# Minibinder variants against a branched-chain-amino-acid transaminase

The target is a branched-chain-amino-acid transaminase from Marinilabiliaceae.

Target sequence: MIDFVIYNGQTFNARQVPLDYNNRAFRYGDAFFESIKCNGHYPLHFHLHYKRMVKAMLSLKMDIASFPDEEEWKGLIAKLLQKNKSFGASRVRIQVFRRGEGLYTAQTNKVSYLIESLPLNSVAYQLNSKGLLVDVYDDMKKQYSPLSFFKNSNALHYVLAAGYKNEKAIDDCLLVNDQNKIIEAGSSNLFWLKDGVIFTPSVFTSCIDGVMRAVILGILEKHNVFQLIETRGATSQELLQADEVFITNAIQGIQWVVGFKEKRYYCQMSKKLVELLNTETFGA

Starting binder sequence: STPAEDAAFEARVEAAKPLVTASLKKAFPGATPKVYKNEDASIANRKGVTLRVYLTGFDPDDLDALRDLMKKLRGDANIVRRVIID

All structures and binding outcomes here are computed predictions, and none is a measurement.

## The binder's strands and second helix

What's the verdict on swapping R52F, R74K and D86M into the starting binder?

Prediction: Unfavorable, with far weaker modelled binding. Binder Arg52 forms a salt bridge with target Glu221, which Phe52 only grazes. Lys74 hydrogen-bonds to the target backbone at Val225 instead of Asn224, and Met86 keeps the contacts of Asp86. The lost charge pair is a likely cause, though no swap is isolated.

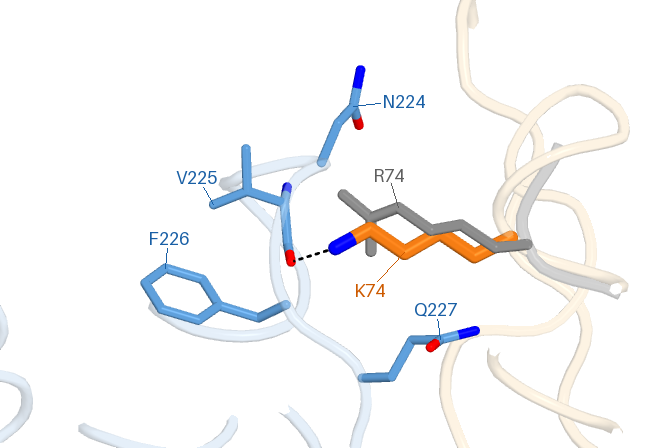
R74K, with the old side chain in gray, the new one in orange and target Asn224, Val225, Phe226 and Gln227 in blue. In every panel, a dashed line is a polar contact in that particular model; a bond that most other predictions lack is treated as absent in the text.

Does R81L raise, lower or preserve the starting binder's binding to the target?

Prediction: Lowers it. In the binder's third strand, Arg81 hydrogen-bonds to the backbone of target Glu221 and Lys222. Leucine keeps the strand pairing with target Leu228 and adds a backbone bond to Gln227, but its side chain cannot donate hydrogen bonds. Binder Arg74 and Asn78 also lose their bonds to target Asn224.

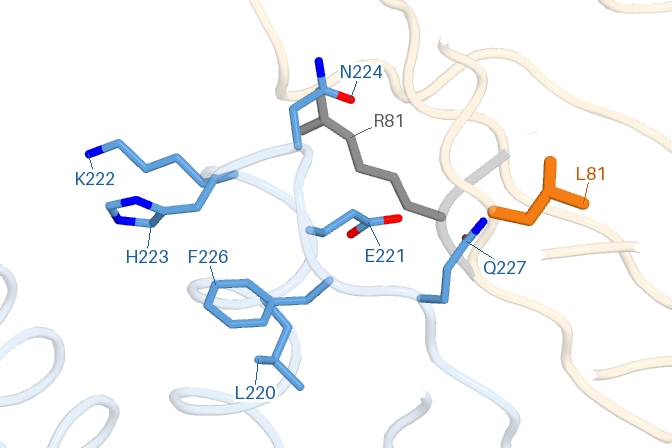
R81L beside target Glu221, Lys222, Asn224 and Gln227.

Any binding benefit from making P60D, R67A and R81L together in the starting binder?

Prediction: Yes, a computed benefit, and this mutant becomes the best design so far. Binder loop residue Pro60 has no lasting contact, whereas Asp60 forms salt bridges with target Lys181 and Arg232. Ala67, in the second helix, gives up arginine's bridge to target Asp195 and most of its packing. Leu81 again sheds the bonds to target Glu221 and Lys222. Since R81L alone hurts, the gain presumably involves the other swaps, with the new bridges a plausible source.

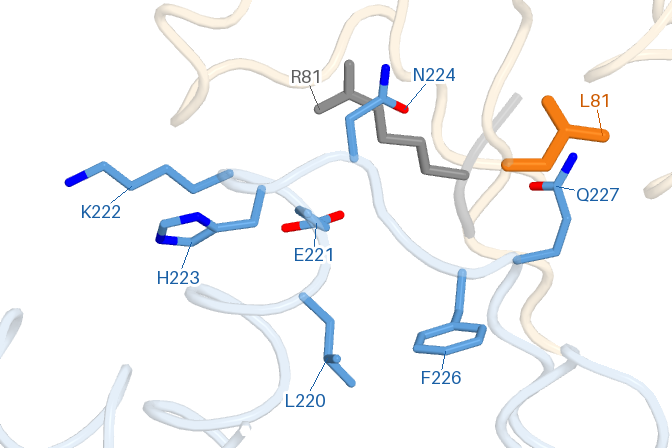
R81L with the target stretch from Leu220 to Asn224, plus Phe226 and Gln227.

What's the verdict on adding I43S, L81S and I85K to the best design so far?

Prediction: Strongly unfavorable. In the binder's third strand, Ile85 rests against target Ile229, Thr231 and Arg232. Lysine loses the Ile229 contact and brings a positive charge near Arg232, probably a poor trade. Binder Ile84 also leaves target Phe204, and Ser43 lacks isoleucine's contact with target Lys222. Ser81 retains leucine's backbone bonds.

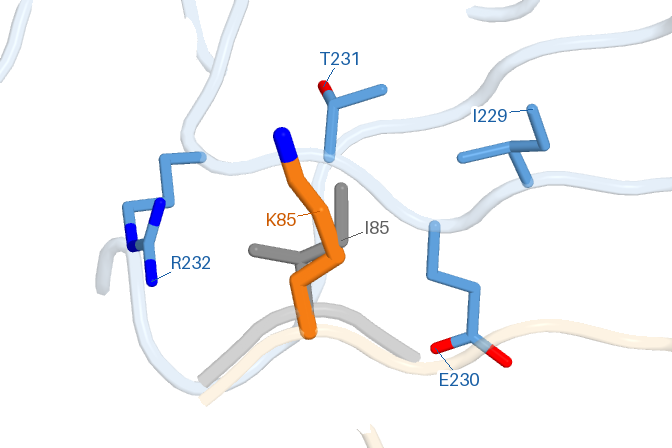
I85K beside target Ile229, Glu230, Thr231 and Arg232.

## The binder loop facing target Lys222 and Asn224

Does G48N raise, lower or preserve binding, relative to the best design so far?

Prediction: Raises it. Binder Gly48 has no stable partner, but Asn48 makes two hydrogen bonds with target Asn224. Nearby, the backbones of binder Ala44 and Asn45 gain bonds to target Lys222 and Asn224, respectively, suggesting that the loop settles against the target. G48N is carried forward with P60D, R67A and R81L.

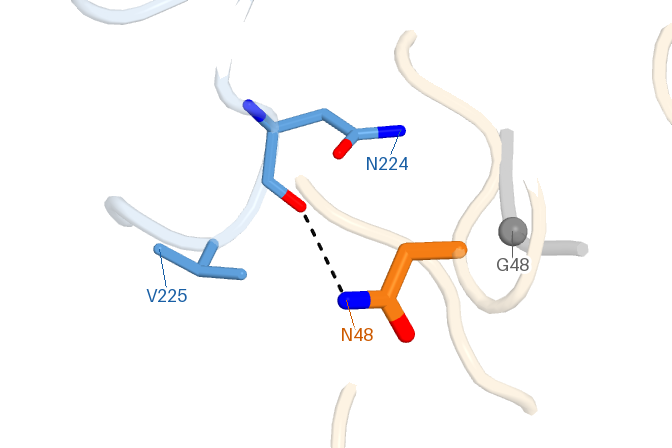
G48N next to target Asn224 and Val225.

Any binding benefit from adding D40N?

Prediction: No benefit and no real harm, so Asp40 stays. Asn40 reaches the backbone of target Gly218, where aspartate has no steady contact, and binder Asn38 and Ser42 gain bonds too. However, binder Ala44 and Asn48 each lose one, so the changes may cancel.

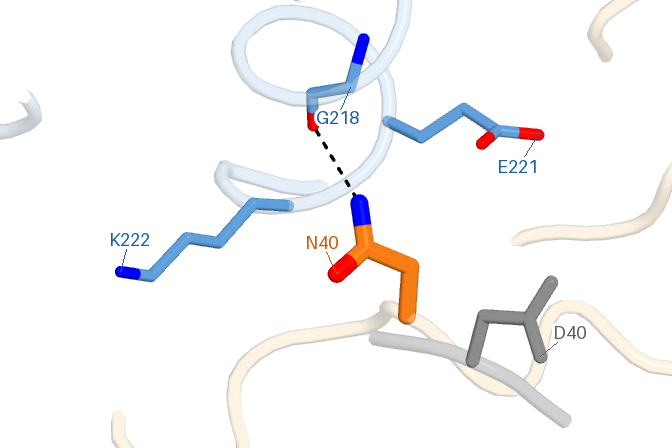
D40N near target Gly218, Glu221 and Lys222, with the old binder laid onto the new pose.

What's the verdict on I43K?

Prediction: Neutral. Expected binding is about unchanged, and the swap is not kept. Binder Ile43 only brushes target Glu221, Lys222 and Asn224, and lysine finds no regular partner. Binder Ala44 loses its hold on target Lys222 at no evident cost.

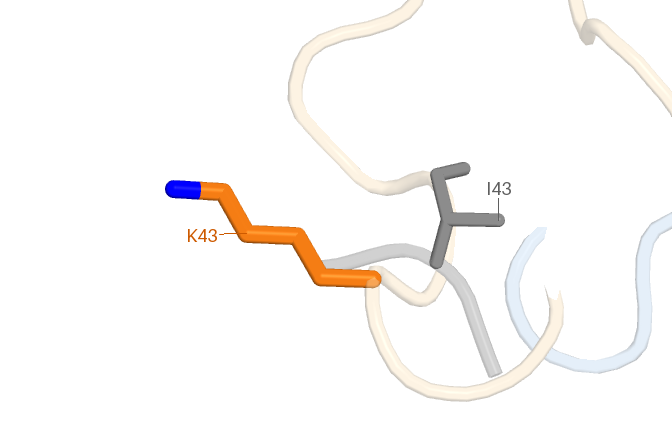
I43K, with the old binder laid onto the new pose and no target residue near enough to draw.

## Around target Val197, Phe199 and Phe204

Does A67L raise, lower or preserve binding?

Prediction: Lowers it, so Ala67 stays. Alanine sits lightly by target Val197 and Ile229, while leucine presses against both and against Phe199. Yet binder Leu63 loses target Ile229 and Thr231, and binder Lys71 loses target Val197. The larger side chain seems to gain its hydrophobic contacts by displacing its helix neighbors.

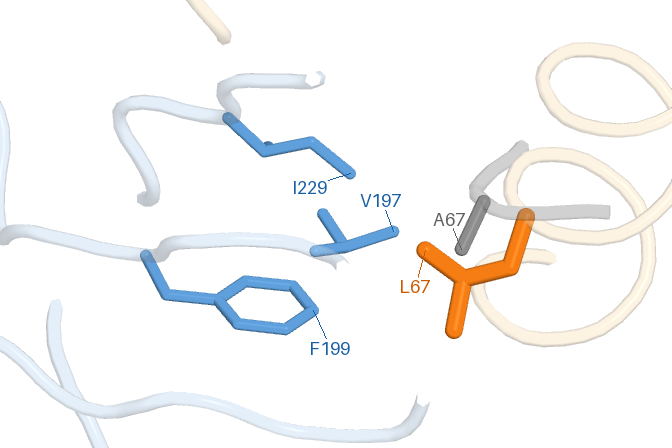
A67L among target Val197, Phe199 and Ile229.

Any binding benefit from D86L?

Prediction: Neither benefit nor harm to speak of, and Asp86 remains. At the binder's last position, either residue lies against target Phe204 and bonds to target Arg232 through its own backbone. Neither contact appears to need the negative charge.

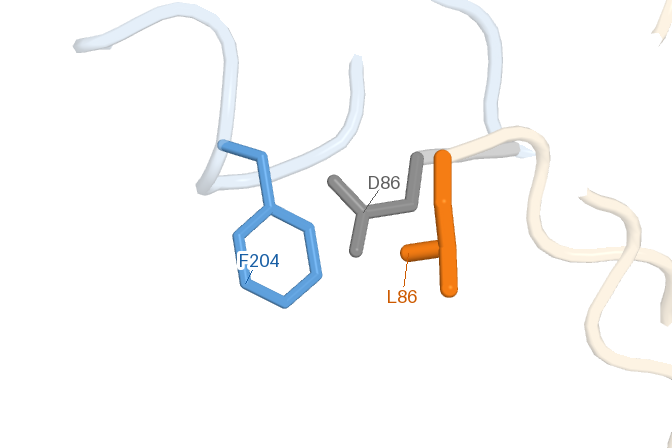
D86L beside target Phe204.

## Along the target segment from Glu221 to Arg232

What's the verdict on the mutant with A44T, V80N and I85E?

Prediction: Unfavorable, with much weaker modelled binding than the best design so far. Binder Glu85 gains a salt bridge with target Arg232 but loses isoleucine's contact with Ile229. Asn80 trades valine's packing against target Asn224, Val225 and Gln227 for a hydrogen bond to Asn224. Thr44 loses alanine's contact with target His223, and binder Leu63 leaves target Phe199 and Thr231. The new polar bonds apparently cannot repay the lost packing, though no single swap can be blamed.

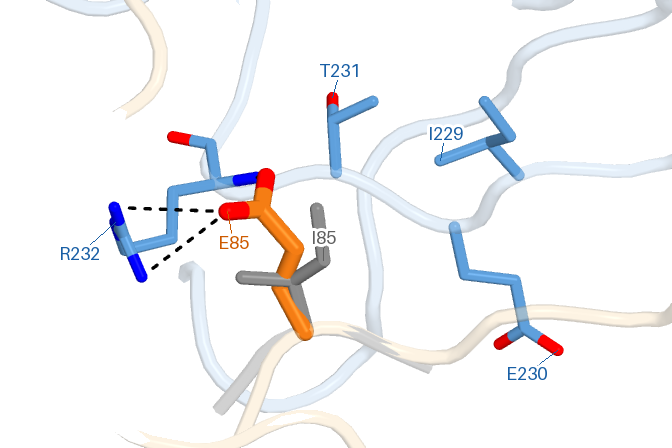
I85E alongside target Ile229, Glu230, Thr231 and Arg232.

Does K71E raise, lower or preserve binding?

Prediction: Roughly preserves it, and the swap is set aside. On the binder's second helix, lysine and glutamate both lean on target Val197, so charge seems to matter little here. Binder Arg74 and Val80 lose contact with target Val225, while binder Thr50 gains a bond to target Asn224.

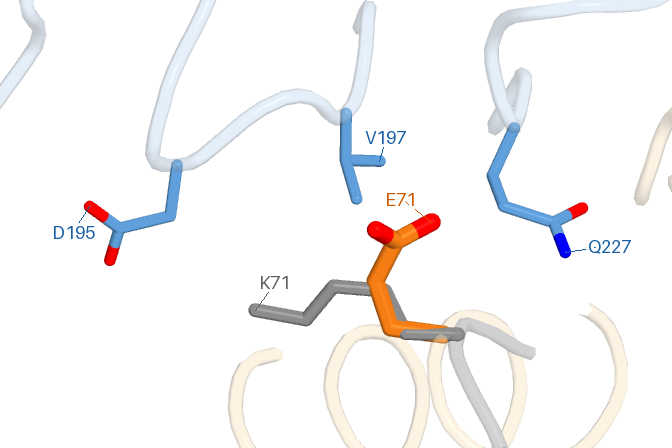
K71E near target Asp195, Val197 and Gln227.

Any binding benefit from S42K, I43A and A44R together?

Prediction: No benefit, no harm, and none is kept. Binder loop positions 42 and 43 merely skim the target before and after. Arg44 retains alanine's backbone bond to target Lys222 and adds a salt bridge with target Glu280, perhaps offset by the positive charge of Lys222 nearby.

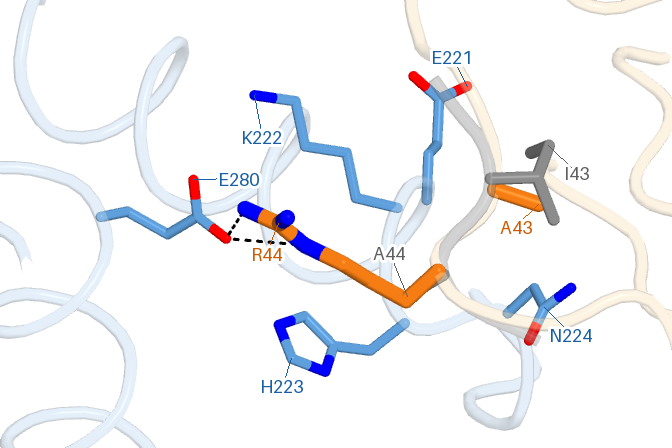
A44R and I43A with target Glu221, Lys222, His223, Asn224 and Glu280.

What's the verdict on R52E, V80A and D86N?

Prediction: Unfavorable by a wide margin. Binder Glu52 replaces the salt bridge to target Glu221 with a like charge, probably turning attraction into repulsion. Ala80 keeps little of valine's packing, and the binder loop loses backbone bonds to target Lys222 and Asn224. Asn86 preserves aspartate's contacts, making the other two swaps the likelier causes.

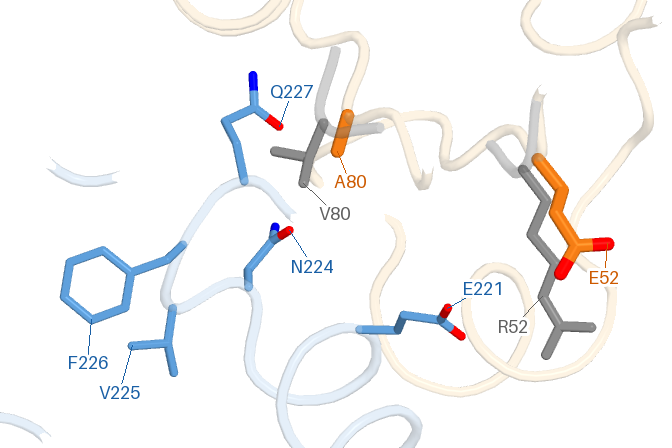
V80A and R52E with target Glu221, Asn224, Val225, Phe226 and Gln227.

Do R52V, A67L and R82V together raise, lower or preserve binding?

Prediction: They lower it sharply. Binder Arg52 and Arg82 both pair with target Glu221, and Arg82 also pairs with target Glu230. The short, uncharged valines lose all these bridges, leaving only Val82 against target Leu228. Leu67 touches target Val197 and Phe199 but is harmful alone, so the missing charges may not explain everything.

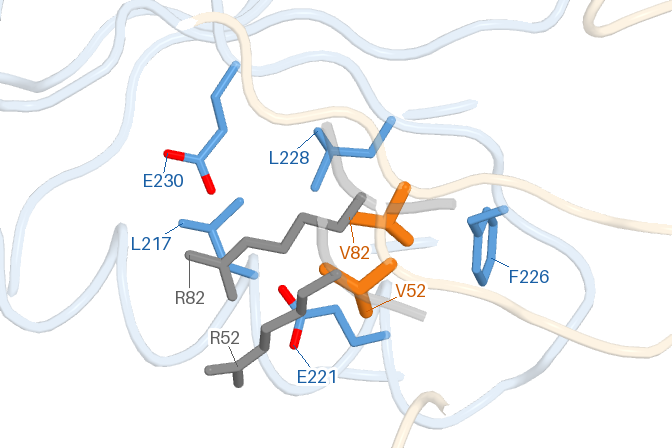
R82V and R52V with target Leu217, Glu221, Phe226, Leu228 and Glu230.

Any binding benefit from F58V, M70R and R82M?

Prediction: None. This mutant is a serious liability, and the binder shifts on the target. Met82 cannot bridge to target Glu221 or Glu230. Arg70, in the second helix, hydrogen-bonds to target Gln227 and Leu228 but drops methionine's hydrophobic contact with Ile229. Val58 loses the loop's backbone bond to target Arg232. Any of these losses could contribute.

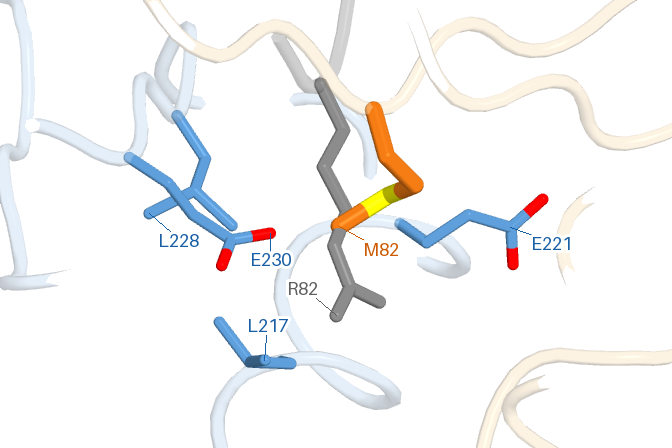
R82M beside target Leu217, Glu221, Leu228 and Glu230.

What's the verdict on K71S?

Prediction: Neutral, with computed binding much the same, so Lys71 stays. Serine hardly reaches target Val197, which lysine rests on, and binder Thr50 gains a bond to target Asn224. Together with K71E, this suggests a tolerant position.

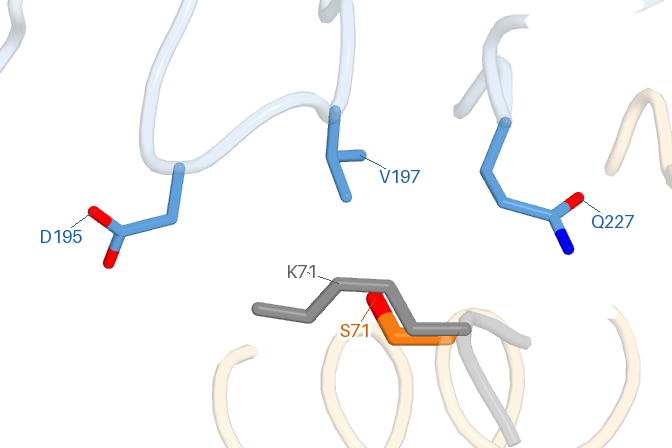
K71S near target Asp195, Val197 and Gln227.

## The whole interface

The best design overall carries G48N, P60D, R67A and R81L, and is predicted to bind far better than the start.

Final binder sequence: STPAEDAAFEARVEAAKPLVTASLKKAFPGATPKVYKNEDASIANRKNVTLRVYLTGFDDDDLDALADLMKKLRGDANIVLRVIID

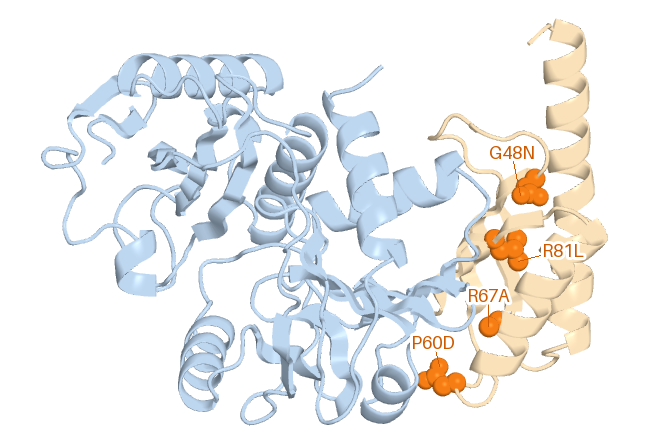
The final complex, with the target pale blue, the binder pale orange and side chains that differ from the start as orange spheres.

The predictions favor a binder whose third strand pairs with target Leu228 and Glu230 through the backbone at positions 81, 83 and 85. Nonpolar side chains support that pairing: binder Leu63, Leu66, Met70 and Ile85 gather around target Ile229, and binder Val80 lies against target Val225.

They also favor complementary charges, with binder arginines at 52 and 82 facing target Glu221, the latter reaching Glu230 too, and an aspartate at 60 facing target Lys181 and Arg232. These side-chain preferences are inferred from contacts and combined swaps. Single swaps support asparagine over glycine at binder position 48 and alanine over leucine at 67. Leu81 is retained despite hurting on its own, and positions 40, 43, 71 and 86 tolerate the single swaps tried.

The models argue against crowding position 67, and against combinations that remove Arg52 or Arg82, put a charge at 70 or 85, or make position 80 smaller or polar.